The target was a RelE/StbE family mRNA interferase toxin from a type II toxin-antitoxin system of Acidobacteriota.

Target sequence: MKRIRWAAAAADDLEAIHDYLQKHYPASTKSTIHRLYDAARSLRRMPYRGRTGVTEGTRELVLAPLPYIIVYAVEQDVIHVFRVLHAAQDWQ

Starting nanobody, numbered sequentially: EVQLQASGGGLVQAGGSLRLSCAASRSLSIFYYEGWYRQAPGKQRELVASILLNGYIKYPDSVKGRFAISRDNAENTVYLQMNSLKPEDTAVYYCNTALTSRRQFWGQGTQVTVSS

The two are predicted to dock like this:
Amino acid sequence: MKRIRWAAAAADDLEAIHDYLQKHYPASTKSTIHRLYDAARSLRRMPYRGRTGVTEGTRELVLAPLPYIIVYAVEQDVIHVFRVLHAAQDWQ
Amino acid sequence: EVQLQASGGGLVQAGGSLRLSCAASRSLSIFYYEGWYRQAPGKQRELVASILLNGYIKYPDSVKGRFAISRDNAENTVYLQMNSLKPEDTAVYYCNTALTSRRQFWGQGTQVTVSS
Repeated sequence: MKRIRWAAAAADDLEAIHDYLQKHYPASTKSTIHRLYDAARSLRRMPYRGRTGVTEGTRELVLAPLPYIIVYAVEQDVIHVFRVLHAAQDWQ
Repeated sequence: EVQLQASGGGLVQAGGSLRLSCAASRSLSIFYYEGWYRQAPGKQRELVASILLNGYIKYPDSVKGRFAISRDNAENTVYLQMNSLKPEDTAVYYCNTALTSRRQFWGQGTQVTVSS
């Protein structure tokens, strides 16, 4: 089966999401983080769930109804998770 | 808002070199993709170099071995080193970055002209 690898940026994203949720939505923090983690791990079995990314080999998993996007690359033996982004976040 | 400023173009003799720079208004670490593209008159825009967050780099055969993409996270700048330039490399060069496939950002072009 494919292994999953988290880029440092993706781990940082999860930490920032945790801190935000703990401050603003403490009752849902644990469950939301678990759902994000489970969604990323599902890519080991279903690597092509996400839509096509910017370039060949990259994919983007849009998590509805959760407002998050997981950006990843599919390699022969590895799913490389690059980022976990908030879908409605304004990156202006 | 992400702003990109491309620079370093100019007129150069065939066989010469140029280094293009693309300065970003945000940390490069927020993007998973950085790329350089070019467009010659009457042609479609084409990729000439790209780099992913994990360091994976792509070049088309037309520039492989002559062009090198790199990034400097401390300067928030992506570079394109162009060596052994040919007249067919004449084009407007554009840099681009992406948060997602639907949130991409483009710099203004910089003209590269290679004379025989």

Every structure and effect described here was computed, with outcomes judged from the predicted interface, and none was measured.

## Variant 1: L52Y

L52Y was predicted to be strongly unfavorable for binding. In the starting design, the first lead, Leu52 of CDR2 rested against the target's Thr58 and Phe82. With tyrosine there, the nanobody could not be placed reliably, which suggested too little room for a larger ring with a polar tip.

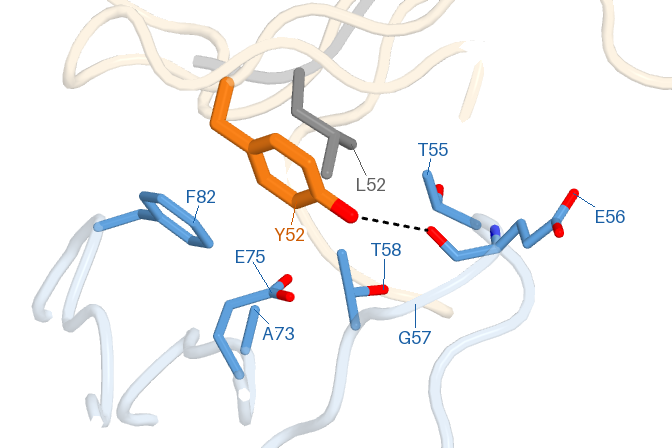
L52Y near target Thr58, Glu75 and Phe82, with the old side chain gray, the new one orange and target residues blue. The close-ups each come from a single predicted structure, whose polar contacts are dashed; the text counts only contacts that most of the models share.

## Variant 2: N54S

With N54S, the modelled binder held the target far less firmly than the current lead did. Like asparagine, serine at this CDR2 position hydrogen-bonded to target Glu75 and lay against His80 and Phe82. However, the binder shifted, and its Tyr32 lost its hold on target Val54 and Glu60. The shorter side chain may have kept its partners at the expense of the overall fit.

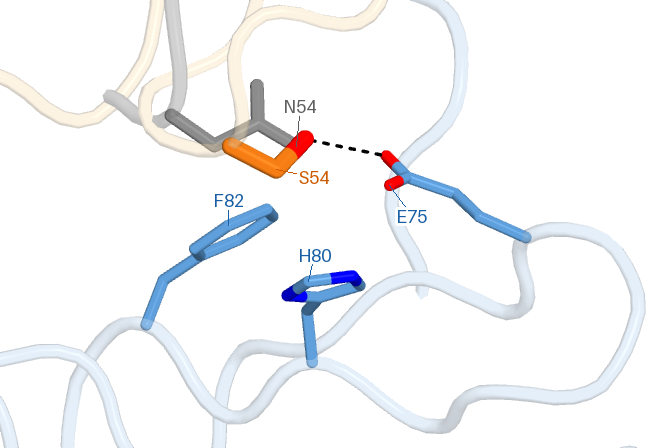
N54S beside target Glu75, His80 and Phe82.

## Variant 3: S101T

For S101T, we expected much weaker binding than the current lead's. Ser101 in CDR3 had nestled against target Gly53 and Val54, hydrogen-bonding to Glu60 through both backbone and side chain. Threonine kept the hydroxyl, yet gave no trustworthy binding mode. Its extra methyl probably crowded a close fit.

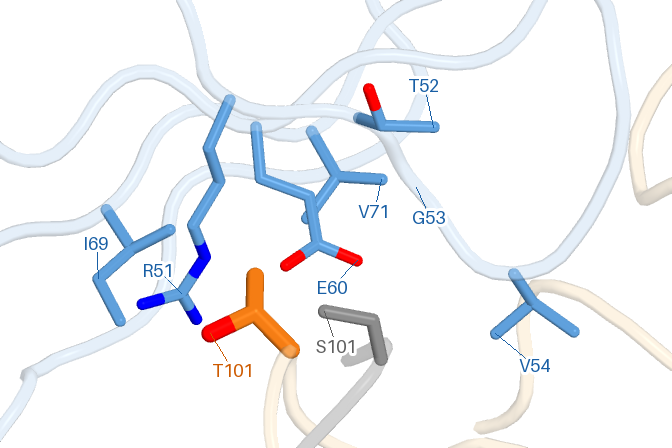
S101T laid onto the earlier design's pose, near target Gly53, Val54 and Glu60.

## Variant 4: Y33W

The prediction for Y33W was unfavorable. Tryptophan covered target Val54 and Thr55 just as the CDR1 tyrosine had, gaining no new partner. Elsewhere, binder Asn54, Lys58 and Gln104 lost contacts with target Glu75, Thr55 and Val54, respectively, so the bulkier ring may have unsettled its surroundings.

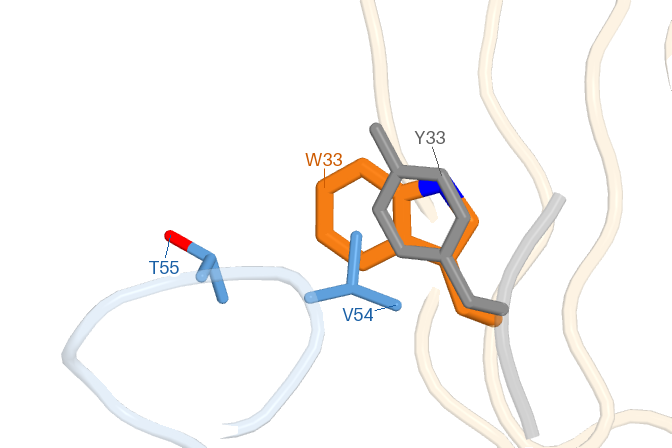
Y33W against target Val54 and Thr55.

## Variant 5: R103Y

With R103Y, the binder's predicted grip loosened. Arg103 in CDR3 had only brushed target Gln89 and Trp91, and tyrosine merely grazed Ala87. Binder Lys58 also lost its hydrogen bond to target Thr55, but these small changes did not clearly explain the decline.

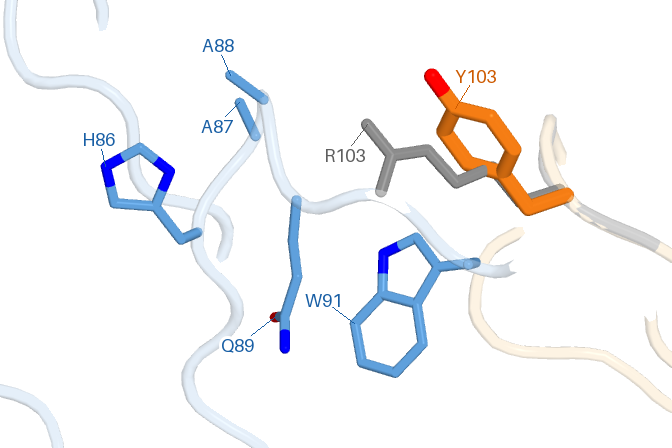
R103Y near target Ala87, Gln89 and Trp91.

## Variant 6: Y32M

We expected Y32M to bind far more weakly than the current lead. Tyr32 in CDR1 had lain against target Val54, Thr58, Val71 and Phe82 while hydrogen-bonding to Glu60 and the Val54 backbone. Methionine left the complex without a dependable arrangement. This partly greasy, partly polar site seemed to need the ring and hydroxyl that methionine lacks.

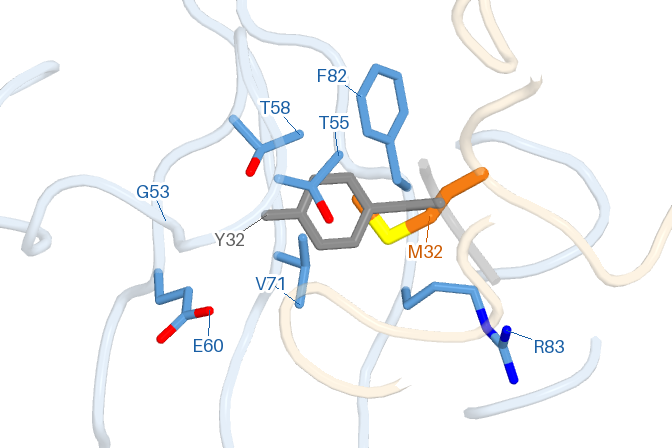
Y32M among target Thr58, Glu60, Val71 and Phe82.

## Variant 7: L53T

L53T came out as unfavorable in the model. Leu53 in CDR2 had leaned on target Phe82, whereas threonine touched Arg83 instead. Binder Ser29 and Ala98 gained contacts, but Tyr32 came away from target Thr58 and Phe82, and Asn54 lost its bond to target Glu75. A short, polar side chain was probably a poor cover for the Phe82 ring.

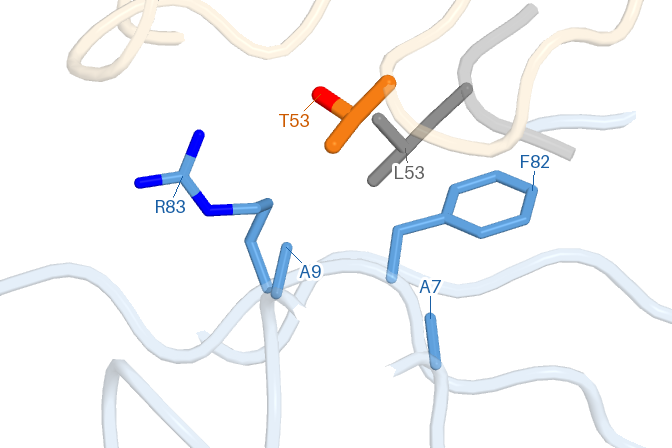
L53T beside target Phe82 and Arg83.

## Variant 8: T100K

With T100K, the computed hold on the target was much weaker. Thr100 in CDR3 had sat just within reach of target Arg51, Val54, Glu60, Ile69, Val71 and Leu85. No convincing complex emerged with lysine. Despite its light contacts, the position was probably too enclosed and too hydrophobic for a long, charged side chain.

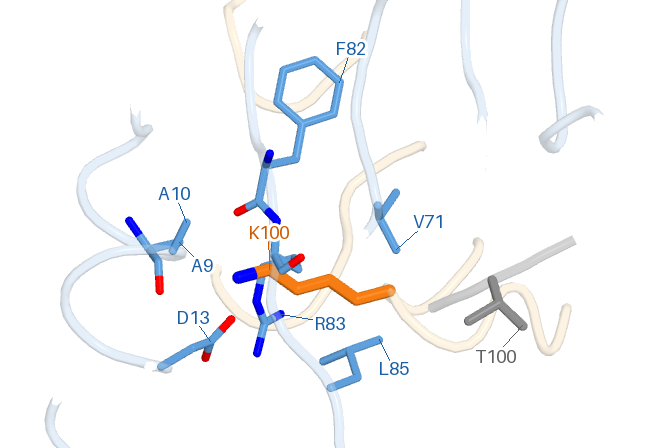
T100K laid onto the earlier design's pose, near target Val71, Phe82, Arg83 and Leu85.

## Variant 9: Q104P

For Q104P, expected binding fell far below the current lead's. Gln104 in CDR3 had pressed on target Val54, while proline only skimmed Val54 and Thr55. The binder moved, bringing its Tyr33 and Leu47 onto target Glu56 and pulling Tyr32 off Val54 and Glu60. Proline restricts the backbone and may have reshaped the loop.

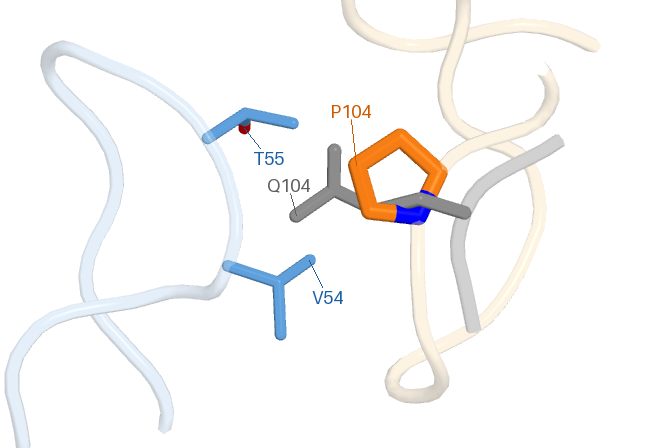
Q104P next to target Val54 and Thr55.

## Variant 10: N54E

N54E was computed to be highly unfavorable. The binder's neutral Asn54 had hydrogen-bonded to target Glu75, and with glutamate the model found no clear way to dock it. Repulsion between the neighboring negative charges was a likely cause.

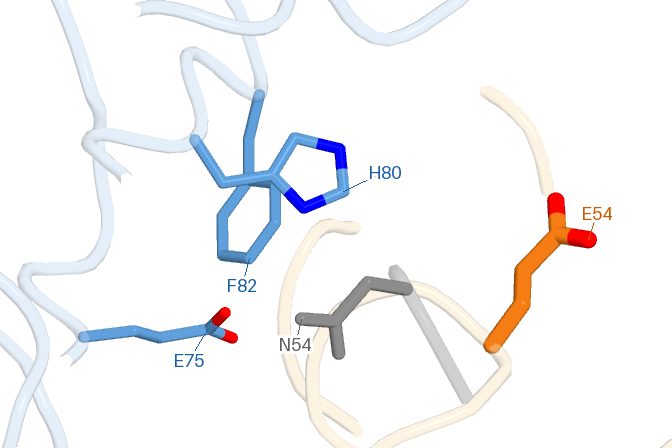
N54E laid onto the earlier design's pose, near target Glu75, His80 and Phe82.

## Variant 11: N54L

With N54L, the binder was predicted to hold the target less firmly. Leucine kept target Phe82 and reached Ala7, but gave up His80 and the hydrogen bond to Glu75. New contacts from binder Ser29 and Leu53 to target Arg83 did not compensate. Taken together, the swaps here suggested that both asparagine's size and its neutral, polar amide mattered.

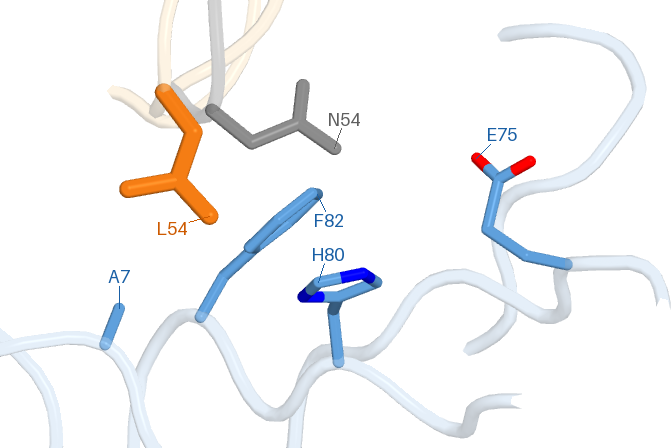
N54L among target Ala7, Glu75, His80 and Phe82.

## Variant 12: Y56T

For Y56T, we expected stronger binding than the current lead's, and it became the new lead. Tyr56 in CDR2 had no lasting contact with the target. Threonine hydrogen-bonded to target Glu75, probably because its shorter side chain put a hydroxyl at a suitable distance. The gain came despite binder Lys58 losing its bond to target Thr55, so that bond appeared dispensable.

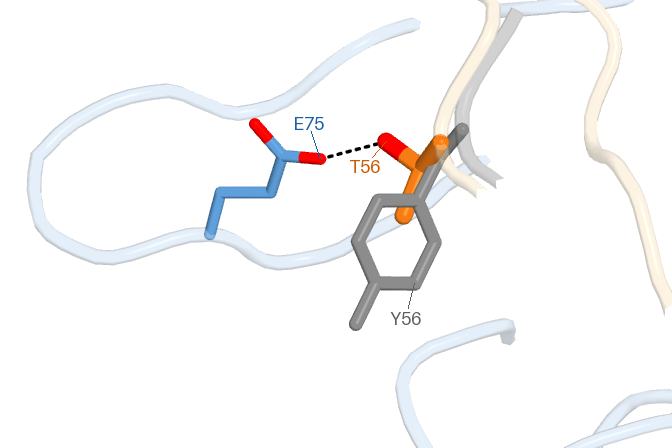
Y56T beside target Glu75.

## Variant 13: L53T with Thr56 in place

L53T, made on the Y56T lead, was predicted to be unfavorable. Threonine again traded target Phe82 for Arg83, and binder Tyr32 again left Phe82. Although binder Ser29 gained a backbone hydrogen bond to target Arg83, Ile30 lost its own, and Thr56 let go of target Glu75. Both backgrounds pointed to a need for hydrophobic contact with Phe82.

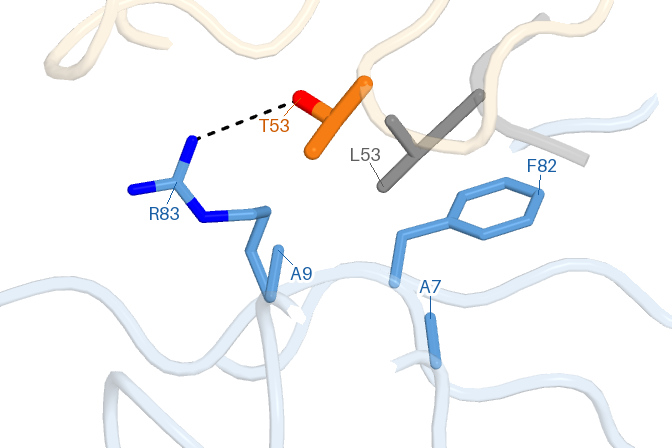
L53T near target Ala9, Phe82 and Arg83.

## Variant 14: R103P

With R103P, the modelled binder held on far less firmly than the current lead. Arg103 had made only glancing contact with target Ala88, Gln89 and Trp91, yet proline left the binder's placement unresolved. Losing such light contacts hardly explained this, and a distorted CDR3 backbone seemed more plausible.

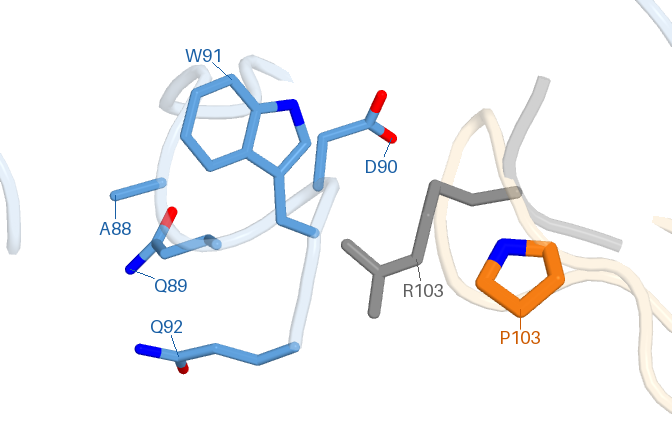
R103P near target Ala88, Gln89, Asp90 and Trp91.

## Variant 15: S101T with Thr56 in place

For S101T on the Y56T lead, we expected much weaker binding. This time the binder settled in a shifted position. Thr101 still touched target Glu60, but hydrogen-bonded to Asp90 instead and no longer lay against Gly53 and Val54. Binder Tyr32 also lost its bonds to target Val54 and Glu60. The added methyl again seemed not to fit where serine had.

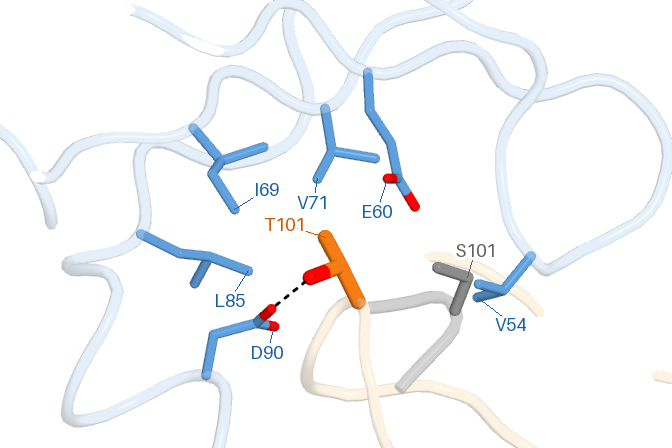
S101T with the old binder laid onto the new pose, near target Val54, Glu60 and Asp90.

## Variant 16: L53M

L53M was predicted to be favorable, and it took over as the lead. Where leucine had touched only target Phe82, methionine kept that contact and extended to Ala9 and Arg83. Neighboring binder Asn54 also settled against target His80. The longer, flexible hydrophobic side chain apparently reached Arg83 without giving up Phe82, which threonine had not managed.

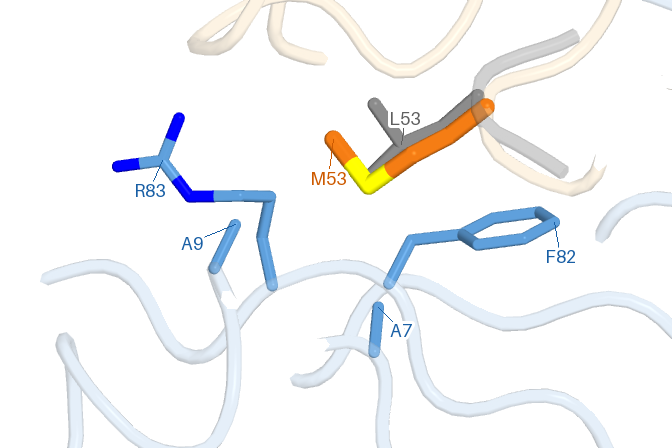
L53M against target Ala9, Phe82 and Arg83.

## The resulting design

The best design carried L53M/Y56T. Its interface was modelled with confidence, and its predicted binding was far stronger than the starting nanobody's.

Final sequence: EVQLQASGGGLVQAGGSLRLSCAASRSLSIFYYEGWYRQAPGKQRELVASILMNGTIKYPDSVKGRFAISRDNAENTVYLQMNSLKPEDTAVYYCNTALTSRRQFWGQGTQVTVSS

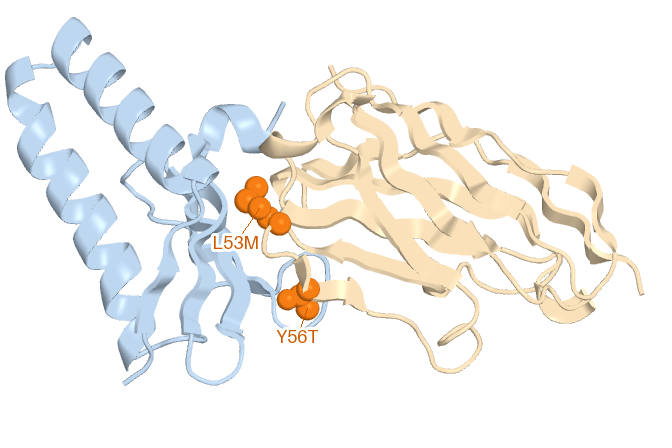
The whole final complex, with the target pale blue, the binder pale orange and the side chains changed by L53M/Y56T as orange spheres.

## What the target wanted

The predictions favored a binder anchored on the target's Val54 loop and the strand surface around Glu60 and Phe82. Binder Tyr32 supplied an aromatic ring and hydrogen bonds there, and Ser101 a small, unbranched partner for Glu60. Every shifted pose broke Tyr32's hold on Val54 and Glu60 and fared far worse. Binder Tyr33 and Gln104 also covered Val54, while the Ile30 backbone bonded to target Arg83.

In CDR2, the models preferred hydrophobic side chains on target Phe82: leucine at binder position 52 and the longer methionine at 53. Target Glu75 was best met by neutral hydrogen-bond donors of suitable length, Asn54 and Thr56.

The predictions disfavored extra bulk at binder positions 33, 52 and 101, a short polar residue at 53, an acid facing target Glu75, lysine at 100 and proline at 103 or 104. They also favored keeping binder Thr100 and Arg103, whose light contacts did not make them safe to swap.